# A nanobody against a Ligilactobacillus salivarius thioredoxin

The target is thiol reductase thioredoxin from Ligilactobacillus salivarius: MYNYFRNYQYKKRIKKCEKLKEISIHQFKDLLNNEKKEFVLLGRPNCIYCRKYLPKIISSLEKNNISAYYLNVEEIPVEEGKEMFDKIKIEWLPSLIWIRSKNKVEILNTYSSSSAISLWLKGTLQLK

The starting binder is a nanobody: EVQLVESGGGLVQAGGSLRLSCVASGIHYEPLKMAWYRQPPGNERDWVATIRAFGTDYADSVKGRFTVSRDNAKNTLYLQMNSLEPEDTATYYCWDDVNKIWGQGTLVTVSS

Here is the predicted structure of the unmutated complex.
């Protein structure tokens, strides 16, 4: 089944969310290299689990007044993506991460509920 | 529990085509990296193709003939094999790099 409508709805939700700002791969690399303590959501429109969990993620960001960037990993050159994600150990999608240092991120381990996401966001933010 | 089950192997004449499937069950995420490997009779397991969220890679021996793809709705990884040659004879395995899990394998035999 072709998923143009579902991809459109996913992209529309990203654009509408004031707590999410889409960034390029170059902007993401800048965040890592400058060790910016920020939240980043890694995903892609064709990922079923990215679409499934996005409403809970958005709800948690909005409820807690916490902002994050969004990176669409489909637009990353293959060799650049391999090198970067192997270093910071991104293994699945979606990945909501917090940049700790150039080579280290904290990764959310569950998307089971908005409450679990909120707890992680607030706890992680205190490390800032 | 994550499980991988390959299918679609069989006997095919040289020049023919097959499509292999790898069905994943028990997953709650999209693995950033999945791969196909093959083990020719009496030989070690060789890398064939990798699919990532941001692209695909192929072994030189299969470039232009094989295509890896994914059906998100079915949690299924595919390997389309065209212009098959006797040297492609092997047991083909699906690999989930996140969980470090192999499938059971599916045998492909290419006759002259």
């Amino acid at each position: 089944m072709y998923n143009y409508f579902r991809n459109y709805q996913y992209k529309k939700r990203i654009k509408k969310c004031e707590k999410l700002k889409e960034i390029s791969i170059h902007q993401f690399k800048d965040l890592l290299n400058n060790e910016k303590k920020e939240f980043v959501l890694l995903g892609r429109p064709n990922c079923i689990y990215c679409r499934k969990y996005l409403p809970k993620i958005i709800s948690s960001l909005e409820k807690n007044n916490i902002s994050a960037y969004y990176l669409n990993v489909e637009e990353i050159p293959v060799e650049e993506g391999k090198e970067m994600f192997d270093k910071i150990k991104i293994e699945w999608l979606p990945s909501l991460i917090w940049i700790r240092s150039k080579n280290k991120v904290e990764i959310l381990n569950t998307y089971s509920s908005s409450s679990a996401i909120s707890l992680w966001l607030k706890g992680t933010l205190q490390l800032k | 529990e994550v499980q991988l089950v390959e299918s679609g192997g069989g006997l095919v004449q040289a020049g023919g085509s097959l499509r292999l499937s790898c069905v994943a069950s028990g997953i709650h995420y999209e693995p950033l990296k999945m791969a196909w490997y093959r083990q020719p009779p009496g030989n070690e397991r060789d890398w064939v193709a990798t699919i990532r969220a941001f692209g695909t890679d192929y072994a030189d021996s299969v470039k232009g003939r094989f295509t890896v793809s994914r059906d998100n709705a079915k949690n299924t990884l595919y390997l389309q094999m065209n212009s098959l040659e006797p040297e492609d004879t092997a047991t083909y395995y699906c690999w989930d790099d996140v969980n470090k899990i192999w499938g059971q394998g599916t045998l492909v035999t290419v006759s002259s």

The site combines helical target residues (I48, Y49, Y53, V73, V78, G81, K82, F85) with loop residues (R44, N46, C47, I76 and I90 to L93). The nanobody's CDR1 runs past target Y49, Y53 and R44 and along the I90 to L93 loop. CDR2 faces target V78 to F85, while V98 of CDR3 meets target E91 and W92. Numbering is sequential along each chain and follows no antibody scheme.

All structures and binding outcomes here are computational predictions, not measurements. Each step is made on the current lead, the best design up to that point, and is compared with it.

## CDR1 and CDR2 across the site

Step 1, Y29W, leaves predicted affinity essentially unchanged. Binder Y29 rests against target W92, and tryptophan keeps that contact while also reaching target Y111. There appears to be room for a larger ring, but no clear reward for it. The starting design remains the current lead.

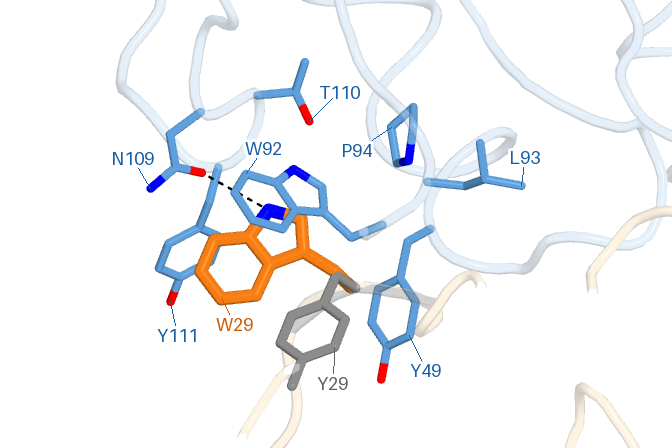
Y29W near target W92 and Y111, with the old side chain in gray, the new one in orange and target residues in blue. Here and below, any dashes link polar atoms that lie close in one sampled model; the text goes by what most predictions agree on, which may be fewer bonds.

Step 2 makes H28D/E30M, and predicted affinity decreases sharply. In the current lead, the backbone of H28 hydrogen-bonds to target Y53. Binder E30 forms a salt bridge with target R44, lies against C47 and shares a backbone hydrogen bond with L93. The variant cannot be placed reliably, so its contacts are unknown. Methionine cannot form the salt bridge, which is a plausible cost, although the aspartate may also contribute. Neither swap is kept.

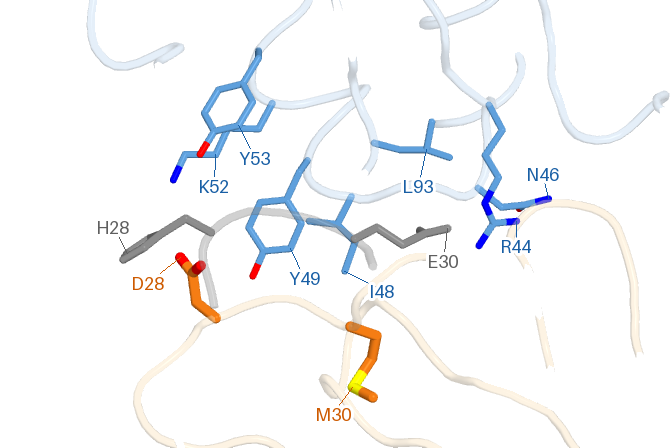
H28D/E30M laid onto the earlier design's pose, near target R44, Y49, Y53 and L93.

With P31L/A53W/F54L in step 3, predicted affinity decreases. Binder F54 covers target V78, G81, K82 and F85, whereas leucine retains only V78. The new W53 reaches target V73, G81 and F85, taking over part of that surface. Binder L31 only grazes the target, as proline did, and framework N72 loses its contact with target I48. The tryptophan may be a poor substitute for the displaced phenyl ring, but the swaps cannot be judged separately. All are discarded.

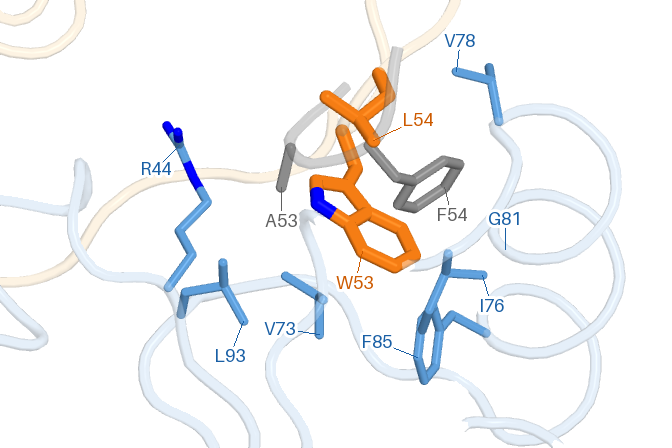
A53W and F54L with target V73, V78, G81 and F85.

In step 4, H28V/Y29I/L32Q brings a large decrease in predicted affinity and is dropped. No dependable binding mode emerges. In the current lead, L32 sits among target F85, I90, E91 and L93, with a backbone hydrogen bond to E91. Glutamine would put a polar amide into these largely nonpolar surroundings, while isoleucine at binder position 29 removes the ring beside target W92. Either could matter, and the share of H28V is unresolved here.

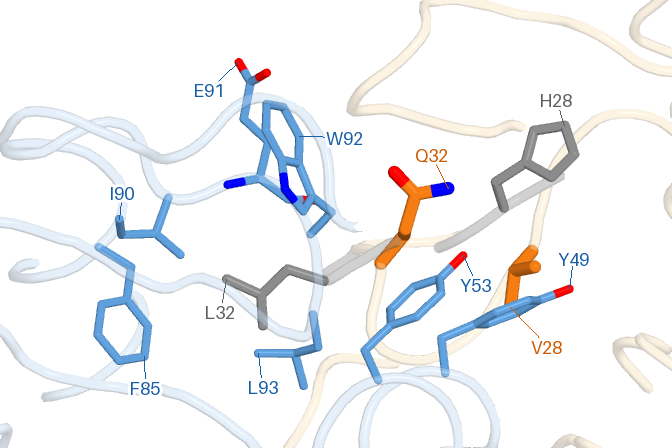
H28V and L32Q laid onto the earlier design's pose, near target Y53, F85 and I90 to L93.

Predicted affinity decreases steeply with I27V/Y29V in step 5, and the current lead stays. Binder I27 engages target Y49 through its backbone, which valine could in principle also do. Shrinking Y29 would give up much of the surface offered to target W92, making it the likelier cause. The model finds no trustworthy placement, however, so this remains an inference.

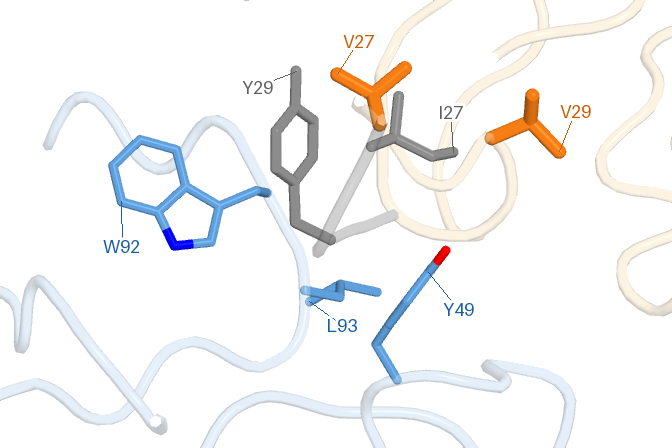
I27V/Y29V laid onto the earlier design's pose, with target Y49, W92 and L93.

## The faces at target Y49, R44 and V78

Step 6, H28L, has no appreciable effect on predicted affinity and is not adopted. Leucine preserves the backbone hydrogen bond to target Y53, while binder N72 loses touch with target I48. A bond made by the main chain need not depend on the side chain, which probably explains why histidine is replaceable.

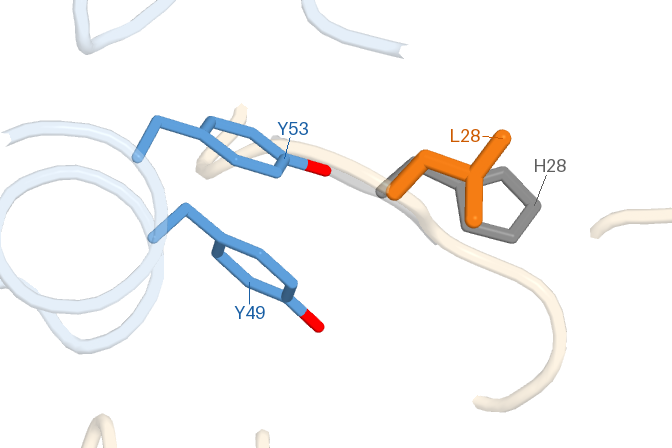
H28L beside target Y49 and Y53.

For I27M/T56P in step 7, predicted affinity stays about level. Binder M27 keeps the backbone hydrogen bond to target Y49. Proline at binder position 56 gives up only a faint contact with target V78, and binder H28 gains one with target Y111. The pair seems tolerated but is not carried forward.

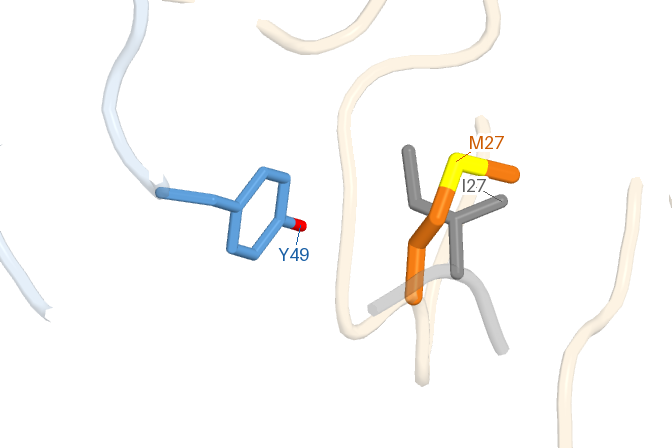
I27M next to target Y49.

Step 8 introduces G55R, and predicted affinity decreases by a wide margin. Binder G55 only brushes target V78, and the arginine variant has no credible modelled placement. Glycine permits backbone angles that other residues disfavor, so it may be needed to shape the turn beside F54. A bulky cation near target K82 could also be unwelcome. Glycine is retained.

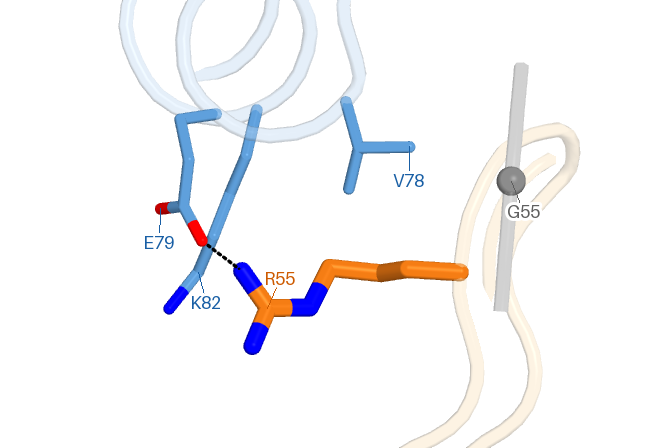
G55R near target V78, E79 and K82.

E30V alone, in step 9, decreases predicted affinity. Valine keeps the backbone hydrogen bond to target L93 but loses the R44 salt bridge and the C47 contact. Binder H28 also loses its bond to target Y53, and binder R52 its contact with target K82. New contacts from binder A53 to target F85 and from binder N72 to the target I48 backbone do not compensate. This single swap suggests that the glutamate's charge and reach matter beyond what its backbone provides, and E30 stays.

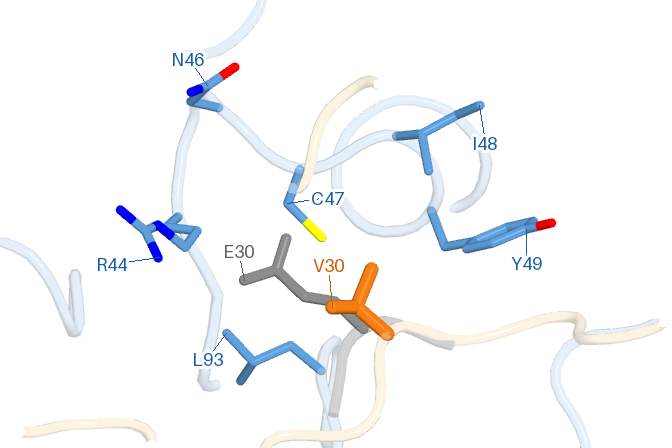
E30V with target R44, C47 and L93.

In step 10, I27W increases predicted affinity. Tryptophan keeps the backbone hydrogen bond to target Y49 and adds side-chain packing against it. Binder Y29 gains contacts with target Y53 and Y111, and binder R52 no longer holds its positive charge close to target K82. The broad indole probably covers the tyrosine in a way that isoleucine and methionine do not, although the shifts elsewhere may help. This variant becomes the current lead.

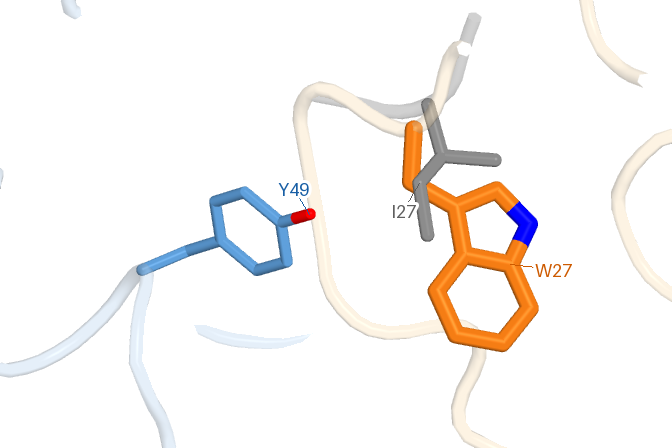
I27W beside target Y49.

## Target K82 and the I90 to L93 loop

Step 11 combines R52K/T56I/D97N, and predicted affinity increases. Binder R52 lies against target K82, whereas lysine makes only slight contact. Positions 56 and 97 have no persistent target contact before or after. Elsewhere, binder F54 gains target I76 and binder H28 gains target Y111, while W27 loses its hydrogen bond to target Y49 and Y29 loses target Y53 and Y111. Removing an acid from CDR3, which faces target E91, might ease repulsion, but the contacts offer no clear explanation. All three swaps enter the current lead.

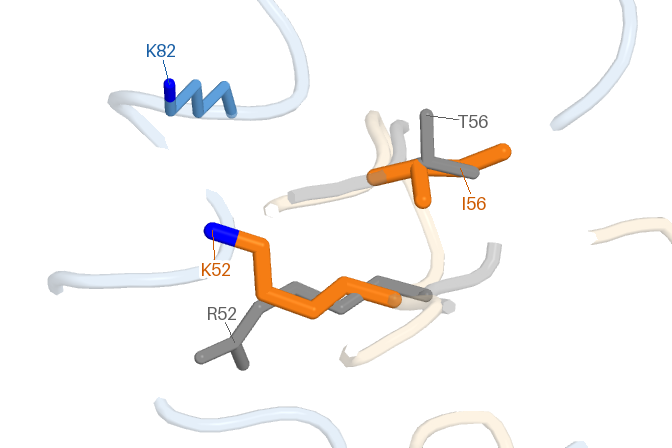
R52K and T56I with target K82, the old binder laid onto the new pose.

A large decrease in predicted affinity follows W27F/L32K in step 12. Binder F27 regains the backbone hydrogen bond to target Y49, though E30 and framework N75 lose their contacts with that tyrosine. Binder K32 keeps the backbone bond to target E91, but loses target I90 and brings a positive charge close to target R44. Repulsion and the cost of partly burying a charge plausibly outweigh a new salt bridge from binder K33 and a hydrogen bond from N97, both to target E91. The smaller ring at position 27 may share the blame, and neither swap is kept.

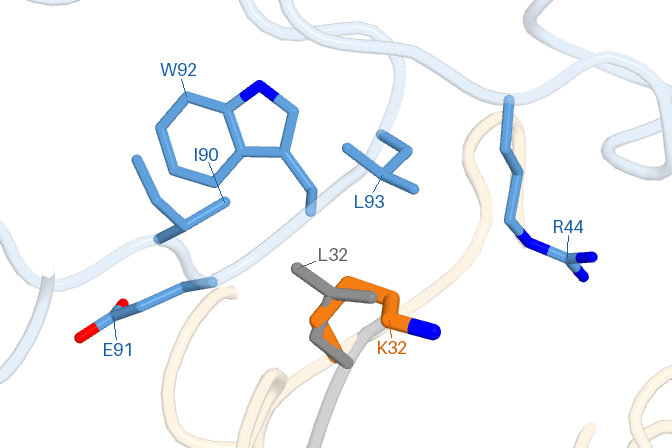
L32K with target R44 and I90 to L93.

Step 13 tests Y29G/E30L/F54Y, and predicted affinity decreases markedly. Glycine abandons the contacts of binder Y29 with target W92 and N109. Binder L30 still meets target C47 and Y49 and bonds to the L93 backbone, but cannot pair with R44. Binder Y54 keeps most of the phenylalanine's contacts and adds a hydrogen bond to the target V73 backbone, while binder H28 loses its bond to target Y53. The CDR1 losses probably dominate, leaving the value of F54Y itself unknown. The current lead is unchanged.

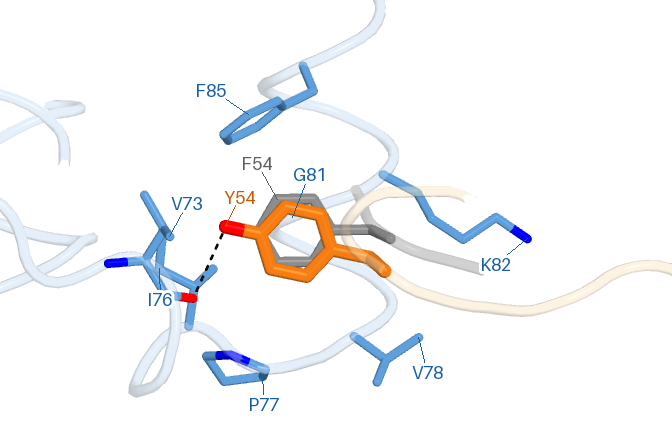
F54Y among target V73, I76, V78, G81, K82 and F85.

## Target Y53 and the region around R44 and L93

With H28V/A53L in step 14, predicted affinity increases. Binder V28 maintains the backbone hydrogen bond to target Y53 and gives up the histidine's contact with target Y111. Binder L53 lightly touches target R44 and V73, where alanine only skimmed F85. These small changes do not account for the gain, and neither swap can be credited alone. The result does suggest that H28V was not the main problem in step 4. Both swaps join the current lead.

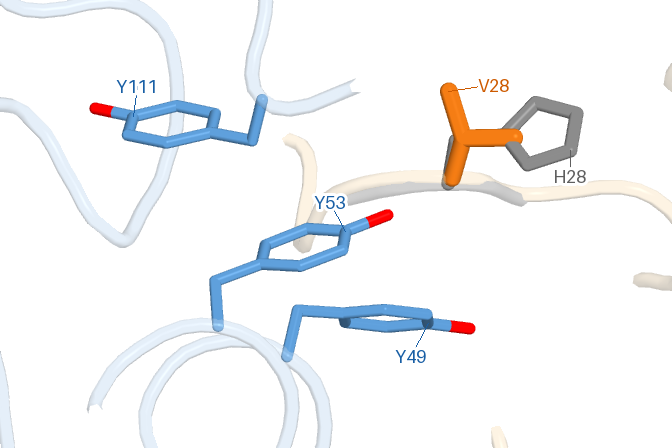
H28V near target Y49, Y53 and Y111.

In step 15, E30L/L32Y/V98T greatly decreases predicted affinity. Binder L30 again forfeits the salt bridge to target R44. Binder Y32 reaches target F85 and hydrogen-bonds to D86, but loses the leucine's packing against W92 and L93. Binder T98 adds a hydrogen bond to the target E91 backbone, and binder K52 forms a salt bridge with target D86. The added polar contacts seem unable to replace the R44 pairing and the leucine's fit, and the variant is set aside.

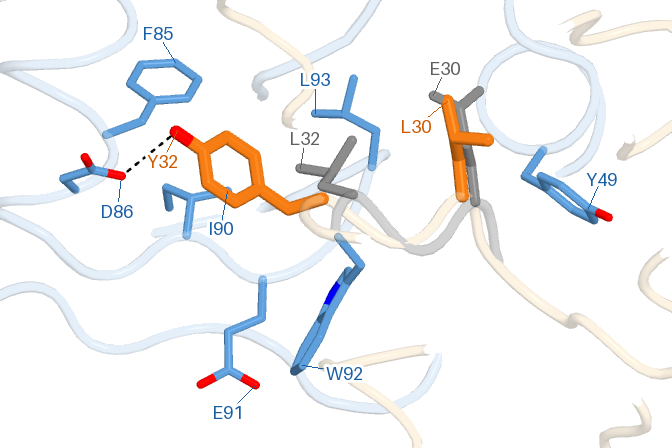
E30L and L32Y with target Y49, F85, D86 and I90 to L93.

Step 16 makes Y29F/E30V/L32F, and predicted affinity decreases strongly, with no reliable complex to inspect. E30V was already unfavorable alone in step 9. Phenylalanine at binder position 32 may be too bulky for the space along target I90 to L93, while the effect of removing the Y29 hydroxyl cannot be separated out. None of the swaps is retained.

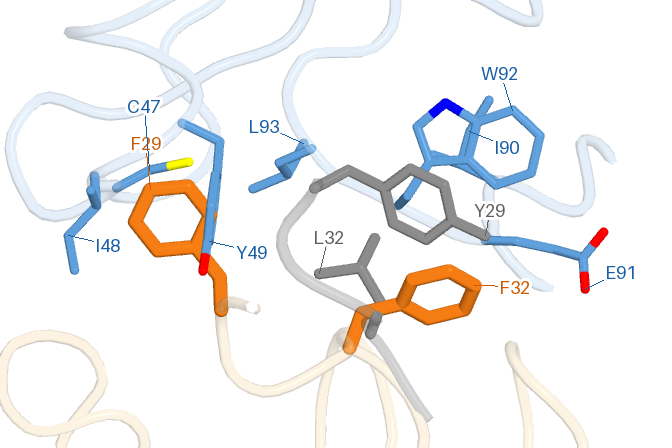
Y29F and L32F laid onto the earlier design's pose, near target Y49 and I90 to L93.

## The resulting interface

The best design overall comes from step 14 and carries I27W/H28V/R52K/A53L/T56I/D97N. Its predicted affinity is far higher than that of the starting nanobody, and its interface is modelled with confidence.

Its sequence is: EVQLVESGGGLVQAGGSLRLSCVASGWVYEPLKMAWYRQPPGNERDWVATIKLFGIDYADSVKGRFTVSRDNAKNTLYLQMNSLEPEDTATYYCWDNVNKIWGQGTLVTVSS

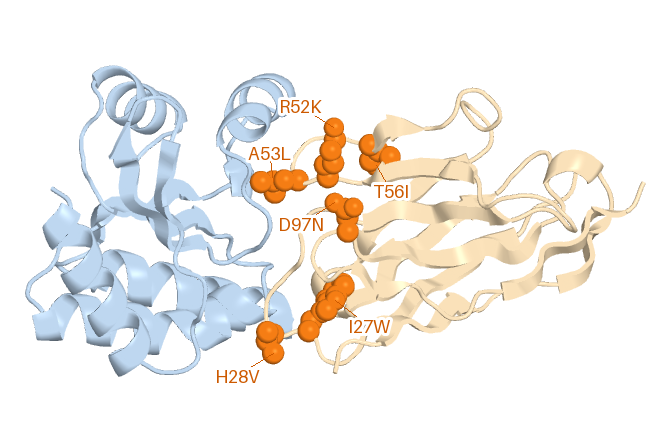
The whole final complex, with the target in pale blue, the binder in pale orange and side chains that differ from the start as orange spheres.

The predictions favor a binder whose CDR1 carries most of the interface, with backbone hydrogen bonds from position 28 to target Y53, from 30 to L93 and from 32 to E91. The clearest side-chain preferences, each supported by a single swap, are tryptophan at 27 against target Y49, glutamate at 30 paired with target R44, and glycine at 55. Position 29 accepts tyrosine or tryptophan beside target W92, and position 28 tolerates histidine, leucine or valine.

Leucine at 32 appears to suit the target's I90 to L93 loop, and an aromatic ring at 54 the patch of I76, G81, K82 and F85, although both positions were only changed in combination with others. At the edges, binder V98 contacts target E91 and framework N75 hydrogen-bonds to target Y49.

The predictions argue against a nonpolar residue at 30 or arginine at 55. More tentatively, they disfavor small or aliphatic side chains at 29 and polar, positively charged or aromatic ones at 32. In these models, extra hydrogen bonds and salt bridges at the periphery do not rescue a design that disturbs the central CDR1 contacts.